A nanobody against a bacterial ferritin/DPS domain protein

A tyrosine on a helix, with a phenylalanine beside it, was the landmark of this site on a bacterial ferritin/DPS domain-containing protein. Around this aromatic pair lay mostly helical surface, rich in acidic side chains. All complexes described here were modelled, and every outcome is a prediction drawn from them rather than a measurement.

Target sequence: MATPFPTRIDIPADRRDKVVALLNQQLADTFDLYSQTKFAHWNVKGPHFIALHKLFDELADDVLENVDEIAERLTALGGVANGTARQAAAATRVPEFPVGTHKGMEVVAAVADRFGALGTSTREAIDRADALGDKDTADLFTGISRDLDQALYFLEAHLHG

Starting nanobody: QVQLVESGGRLVQTGGSLRLSCAASGDTSSIVAMGWFRQAPGKEREFVAAISWKKDRTYYADSVAGRFTISRDNAKNTVALQMNSLKPEDTAIYYCAAAPSGYSYGRKPYWGQGTQVTVSS

Here is the predicted structure of the unmutated complex.
Amino acid sequence: MATPFPTRIDIPADRRDKVVALLNQQLADTFDLYSQTKFAHWNVKGPHFIALHKLFDELADDVLENVDEIAERLTALGGVANGTARQAAAATRVPEFPVGTHKGMEVVAAVADRFGALGTSTREAIDRADALGDKDTADLFTGISRDLDQALYFLEAHLHG
Amino acid sequence: QVQLVESGGRLVQTGGSLRLSCAASGDTSSIVAMGWFRQAPGKEREFVAAISWKKDRTYYADSVAGRFTISRDNAKNTVALQMNSLKPEDTAIYYCAAAPSGYSYGRKPYWGQGTQVTVSS
Repeated sequence: MATPFPTRIDIPADRRDKVVALLNQQLADTFDLYSQTKFAHWNVKGPHFIALHKLFDELADDVLENVDEIAERLTALGGVANGTARQAAAATRVPEFPVGTHKGMEVVAAVADRFGALGTSTREAIDRADALGDKDTADLFTGISRDLDQALYFLEAHLHG
Repeated sequence: QVQLVESGGRLVQTGGSLRLSCAASGDTSSIVAMGWFRQAPGKEREFVAAISWKKDRTYYADSVAGRFTISRDNAKNTVALQMNSLKPEDTAIYYCAAAPSGYSYGRKPYWGQGTQVTVSS
């Protein structure tokens, strides 16, 4: 049962179930990105350490806010937020962080790839929420998509060529 | 379509200060971030500073941290770069850039034409 709790939100229950499933998939992906961005923050080495350490930490904070926004929307729709570390690990579509990657620009590239992956799935989630008739969820994902655009720009600015 | 116009580049002595400005026009509602890059003769273009358009996030290259400050004025659609304690190695053409919404979806940043900063001994 994707929406076991009642709500006065006027989306029909069968569509609410599908929107909640969509939100829970995005929740897993977004939480995994938070965790991998913190991993980059903790483990980055080399030149530019101070700037990259701050960059990853602040981007992780922004992603964590997005996690909370997704979780709160799906619970408002009567769903259960599947947001434990084990639930996210089991469901995430974000690629695992490359083993042994610790050099600053390689770490930036790996983080940027993962932000790009979430950016793509978030844009697809906008379209899916809109098709299901939930304009408020589509708007939420649009805002997150703009946050991810901004984050990717900052990451890729460091990779300039 | 966004147009970016830099101003304020000039000749300045080592230890001096300079303020660059960048005015954005056109479809400015699509901007999610703005930044400054620079290119010295014979070198690749490098990141200098960036600022989020709505959040309180600023980022600096290590080479300028503590000396340069990026700021924005959303009402005027401008971003500024305050450059203090200038060094000869800061000599470059400074470019303003803006990232649009859809950047992660393949949209390219907008670039200005650049403004020359020269730091003499």

Numbering runs sequentially along each chain rather than by an antibody scheme. Every mutation was made in the nanobody, and each step was compared with the parent sequence, the best design up to that point.

Step 1. Ser52 to His and Tyr59 to Leu, both in CDR2, reduced predicted binding. Ser52 had rested against target Gln150 and Phe154, while Tyr59 had lain against target Leu55, Glu58 and Phe154, hydrogen bonding to the glutamate. Leucine cannot make that bond, but the variant could not be placed reliably and neither mutation could be singled out.

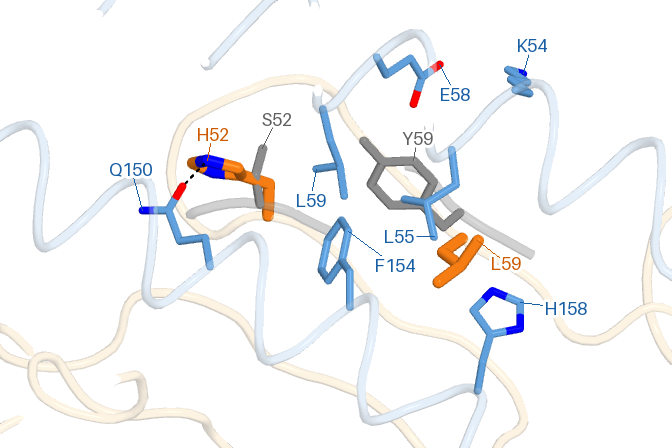
Tyr59 to Leu and Ser52 to His near target Leu55, Glu58, Gln150 and Phe154, with old side chains gray, new ones orange and target residues blue. Only one of the repeated predictions is pictured each time, with dashes for its possible hydrogen bonds; the text counts only contacts that most of the models share.

Step 2. Ile51 to Val, in CDR2, sent computed binding sharply down. The isoleucine had only grazed target Phe154, which hardly explains the loss of a dependable pose. It may have supported the loop from within.

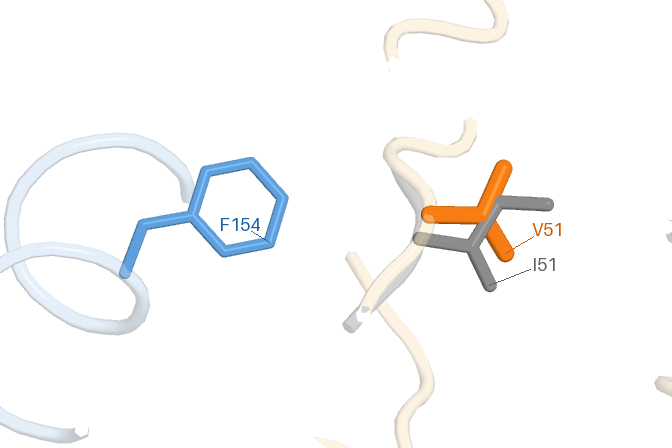
Ile51 to Val beside target Phe154.

Step 3. With Ser30 to Gly in CDR1 and Tyr103 to Leu in CDR3, the nanobody was predicted to bind far worse. Ser30 had merely brushed target Arg146, whereas Tyr103 had spread across target Asp149, Leu152, Tyr153 and Glu156, hydrogen bonding to the last. No convincing complex emerged. Losing the ring and its hydroxyl was the likelier cause, though it was not tested alone.

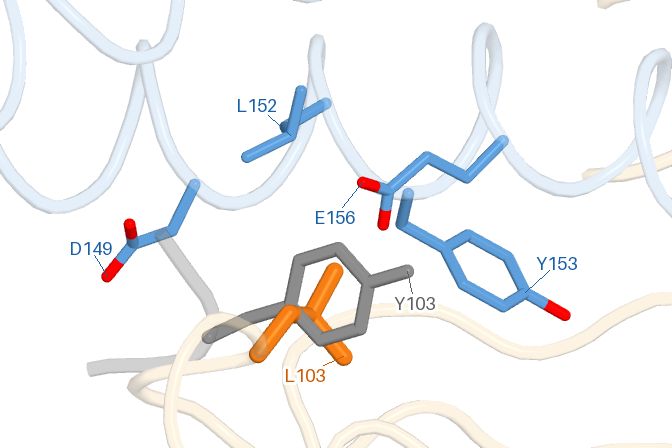
Tyr103 to Leu among target Asp149, Leu152, Tyr153 and Glu156.

Step 4. Ser30 to Glu and Tyr59 to Asn made the modelled interaction much stronger. Asn59 gave up the tyrosine's hold on target Glu58, kept Leu55 and Phe154, and hydrogen bonded to the target's His158 and Ala51 backbone. A short amide seemed to suit these polar partners. Glu30 only skimmed target Arg146, although its charge may have helped, so credit could not be divided. Despite some lost contacts, including the nanobody's Val32 backbone bond to target Gln150, this became the parent sequence.

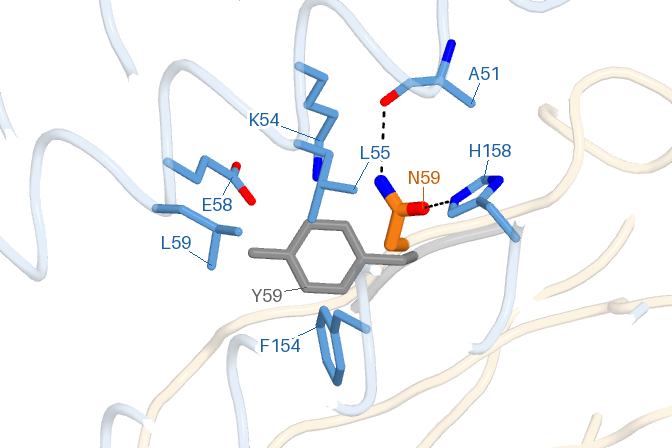
Tyr59 to Asn near target Ala51, Leu55, Glu58, Phe154 and His158.

Step 5. Ser52 to Arg, with Pro109 to Tyr in CDR3, left the nanobody much less likely to bind, by the model. The serine had touched target Gln150 and the proline target Tyr153. Both replacements were bulkier, and either might have crowded the helix, but the pose was too uncertain to tell.

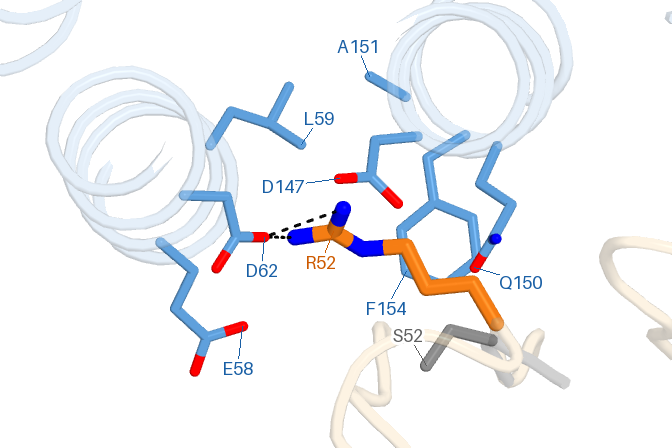
Ser52 to Arg near target Asp62, Asp147, Gln150 and Phe154.

Step 6. Ser52 to Lys, on its own, greatly reduced predicted binding. The serine's snug contact with target Gln150 gave way to no trustworthy pose. Acidic target residues lay nearby, but there was probably too little room for a long side chain.

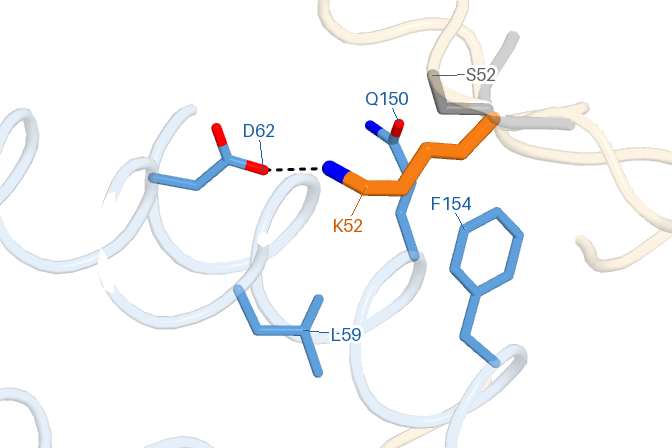
Ser52 to Lys near target Asp62, Gln150 and Phe154.

Step 7. After Gly102 to Ser in CDR3, computed binding fell steeply. The backbone bond to target Asp149 survived, but the nanobody's Ser29 lost its bond to target Arg146 and its Asn59 left target Phe154. The loop may have needed glycine's conformational freedom to seat the rest of the interface.

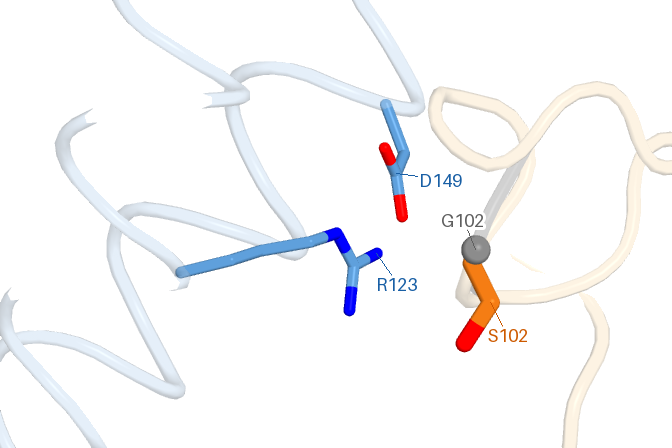
Gly102 to Ser beside target Arg123 and Asp149.

Step 8. Ser29 to Thr and Val32 to Pro, both in CDR1, made the modelled interaction much weaker. Thr29 lost the backbone bond to target Arg146, and Pro32 kept target Asp149 and Gln150 but no longer reached that arginine. Salt bridges rearranged, including a new one from nanobody Glu30 to target Arg146, evidently without making up the loss.

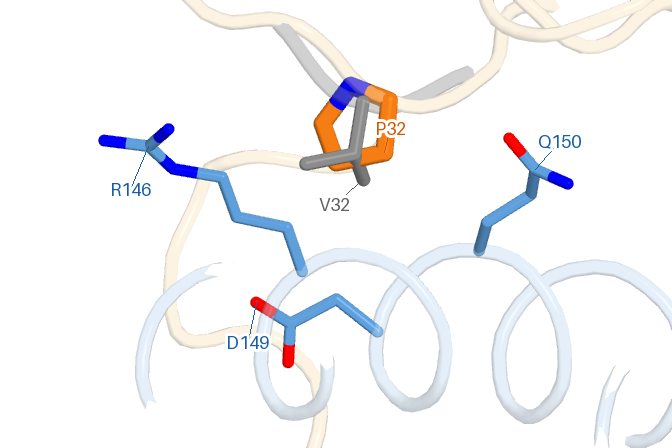
Val32 to Pro against target Arg146, Asp149 and Gln150.

Step 9. Tyr105 to Leu, in CDR3, left predicted binding essentially unchanged. Leucine leaned on target Arg123 as tyrosine had, suggesting that the ring was dispensable. The parent sequence was retained.

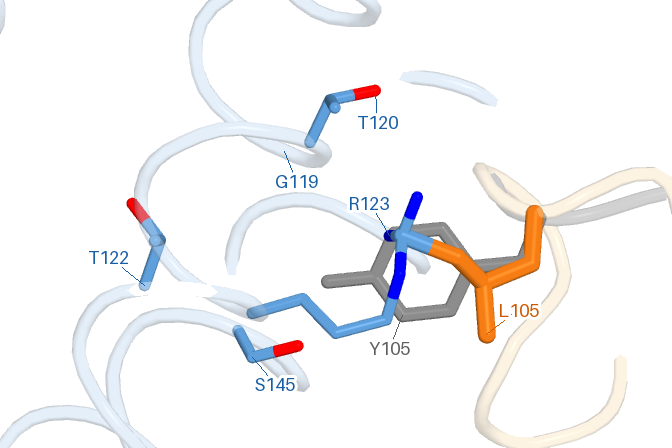
Tyr105 to Leu near target Gly119 and Arg123.

Step 10. Val32 to Ala was predicted to bind much worse. Like proline, alanine stayed against target Asp149 and Gln150 but fell short of Arg146. Valine's branched side chain apparently filled the space between them.

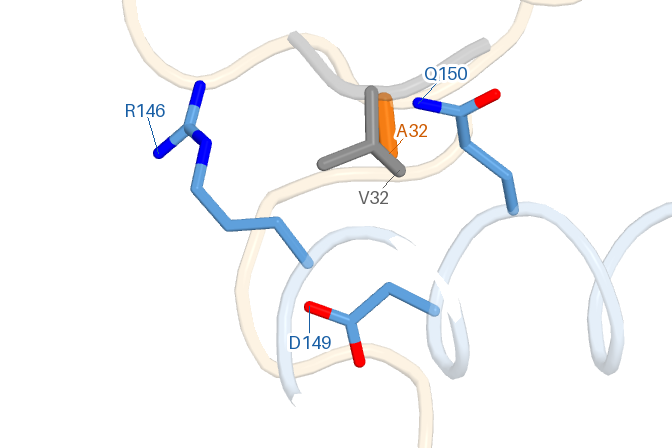
Val32 to Ala against target Arg146, Asp149 and Gln150.

Step 11. Glu30 to Trp brought computed binding down a long way. Neither side chain did more than brush target Arg146, but the nanobody's Ser29 and Val32 both lost hold of that arginine, and its Lys54 came close to the like charge. Added bulk or the missing negative charge may have unsettled CDR1.

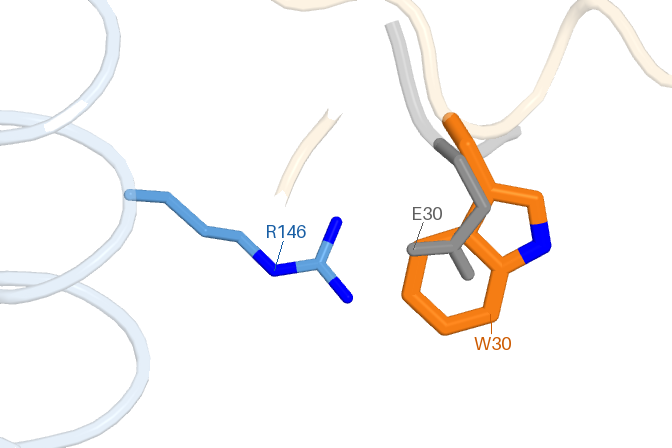
Glu30 to Trp beside target Arg146.

Step 12. Ser29 to Asp, with Arg57 to Val in CDR2, weakened the modelled interaction. Asp29 preserved the backbone bond to target Arg146. Val57 touched target Glu58 and Phe154 but could not replace the arginine's salt bridge to target Asp62, and nanobody Thr58 lost its backbone bond to target Lys54. These CDR2 losses plausibly mattered most.

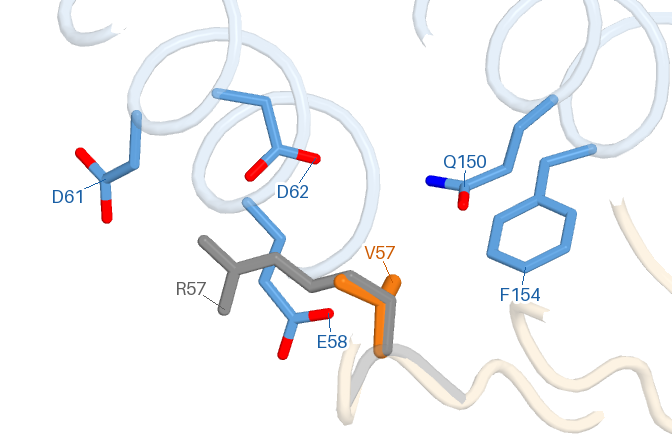
Arg57 to Val near target Glu58, Asp62 and Phe154.

Step 13. Ala33 to Ser, in CDR1, made the nanobody far less likely to bind, by the model. Both residues sat against target Tyr153, so the contacts offered no explanation. Burying a hydroxyl beside the aromatic pair may have been costly.

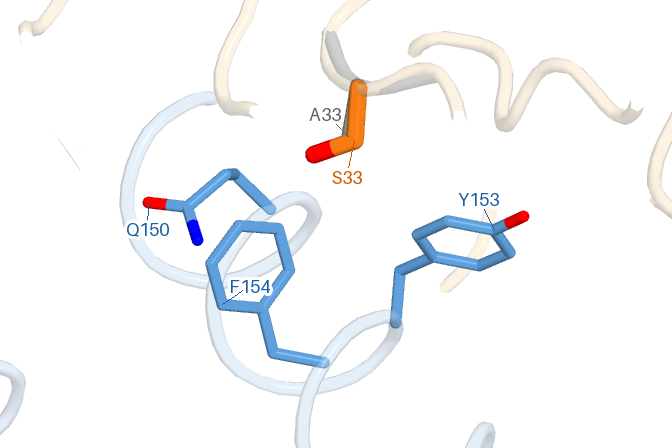
Ala33 to Ser beside target Gln150, Tyr153 and Phe154.

Step 14. With Ser52 to Asp and Lys55 to Gln in CDR2, predicted binding was greatly reduced. Lys55 had formed salt bridges with target Asp62 and Asp147, and Ser52 had touched target Gln150. No reliable pose remained. Removing a positive charge and adding a negative one was probably a poor match for this acidic patch.

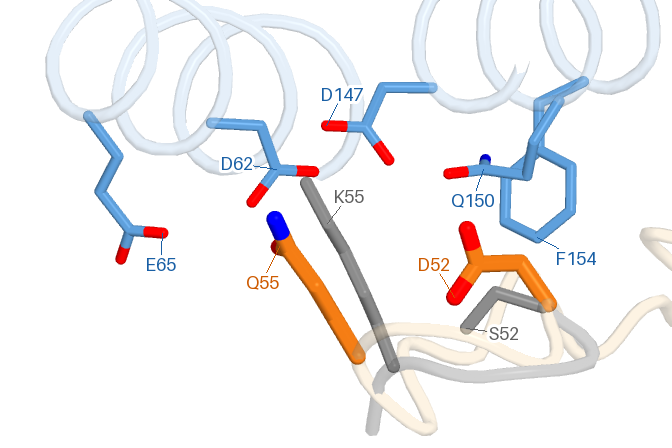
Lys55 to Gln and Ser52 to Asp, laid onto the parent's pose, near target Asp62, Glu65, Asp147 and Gln150.

Step 15. The variant with Arg57 to Lys and Tyr103 to Gln was predicted to bind far worse. Lys57 kept the salt bridge to target Asp62 but left Glu58. Gln103 only grazed target Asp149, giving up Leu152, Tyr153 and Glu156. Suspicion again fell on the missing ring, though contacts also shifted in CDR1 and CDR2.

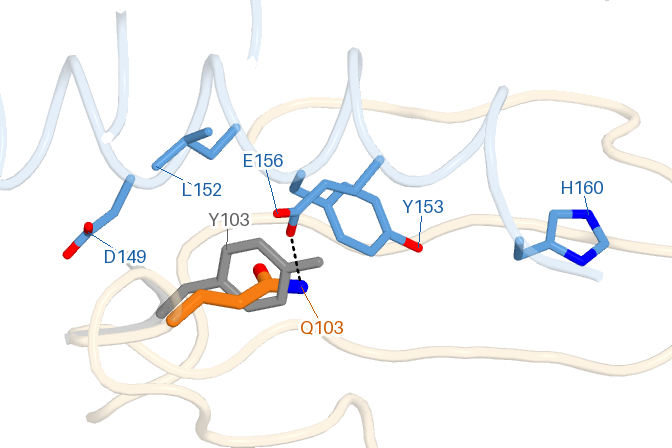
Tyr103 to Gln among target Asp149, Leu152, Tyr153 and Glu156.

Step 16. Tyr105 to Glu left computed binding about level. Glutamate kept the contact with target Arg123 and added a salt bridge, while nanobody Ser104 gained a hydrogen bond to the same arginine. Such pairings may barely repay the cost of shedding water, and the mutation was not kept.

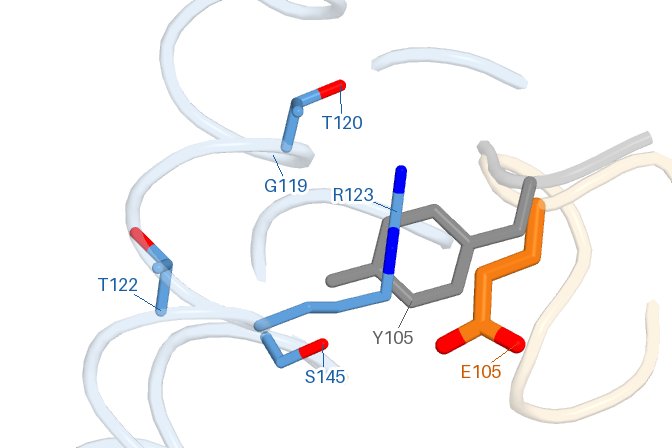
Tyr105 to Glu near target Gly119 and Arg123.

Step 17. Asn59 back to Tyr, together with Tyr103 to Ser, made the modelled interaction far weaker. This removed both the amide that had bonded to target Ala51 and His158 and the ring that had covered target Leu152 and Tyr153. Without a credible pose, their shares could not be separated.

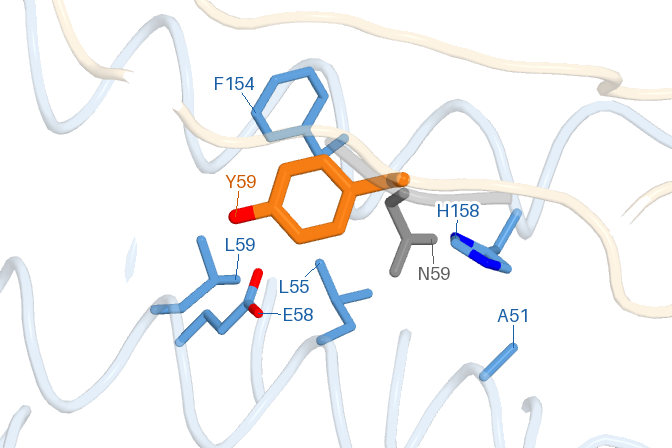
Asn59 to Tyr near target Ala51, Leu55, Glu58, Phe154 and His158.

Step 18. Ala97 to Gly, at the base of CDR3, improved predicted binding. Alanine had scarcely met target Tyr153, whereas glycine hydrogen bonded to it through the backbone. In the nanobody framework, Phe37 also gained contact with that tyrosine, and Asp62 engaged target Ile50. Removing the methyl group seemingly let the ring settle closer, and the mutation was kept.

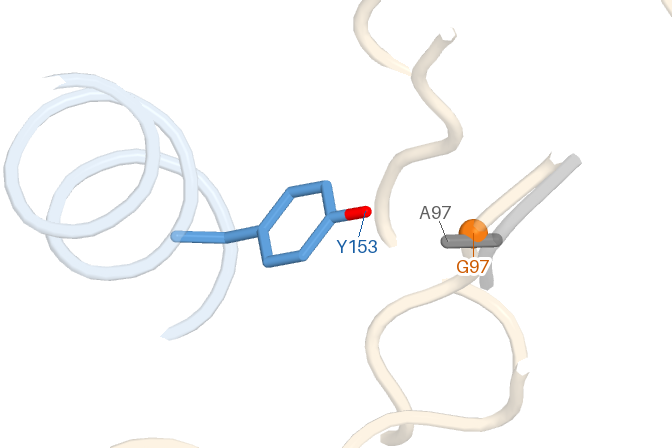
Ala97 to Gly beside target Tyr153.

The best design overall carried Ser30 to Glu, Tyr59 to Asn and Ala97 to Gly. It was predicted to bind far better than the starting nanobody, with a confidently modelled interface.

Final nanobody: QVQLVESGGRLVQTGGSLRLSCAASGDTSEIVAMGWFRQAPGKEREFVAAISWKKDRTNYADSVAGRFTISRDNAKNTVALQMNSLKPEDTAIYYCGAAPSGYSYGRKPYWGQGTQVTVSS

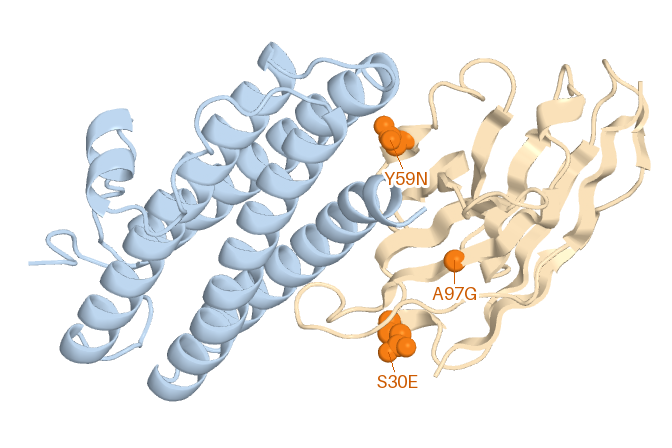
The final complex, with the target pale blue, the nanobody pale orange and side chains that differ from the start as orange spheres.

The predictions favored a close fit along the target helix from Arg146 to His158. Around target Tyr153 and Phe154, that meant Ala33 and Gly97 on the nanobody, with framework Phe37 and Phe47 covering target Ala157. Nanobody Val32 and the Ser29 backbone held target Arg146, while Gly102, Tyr103 and Ser104 gripped target Asp149. Every variant lacking Tyr103 fared much worse, though each carried another mutation.

In CDR2, the models favored a small Ser52 against target Gln150 and positive side chains at 55 and 57 facing the target's acidic patch. They also favored Asn59, reaching target Ala51 and His158, in combination with Glu30. Position 105 was tolerant, and a salt bridge there brought no predicted gain. They argued against bulk at 30 or 52, a hydroxyl at 33, a side chain at 102, and trimming Val32 or Ile51.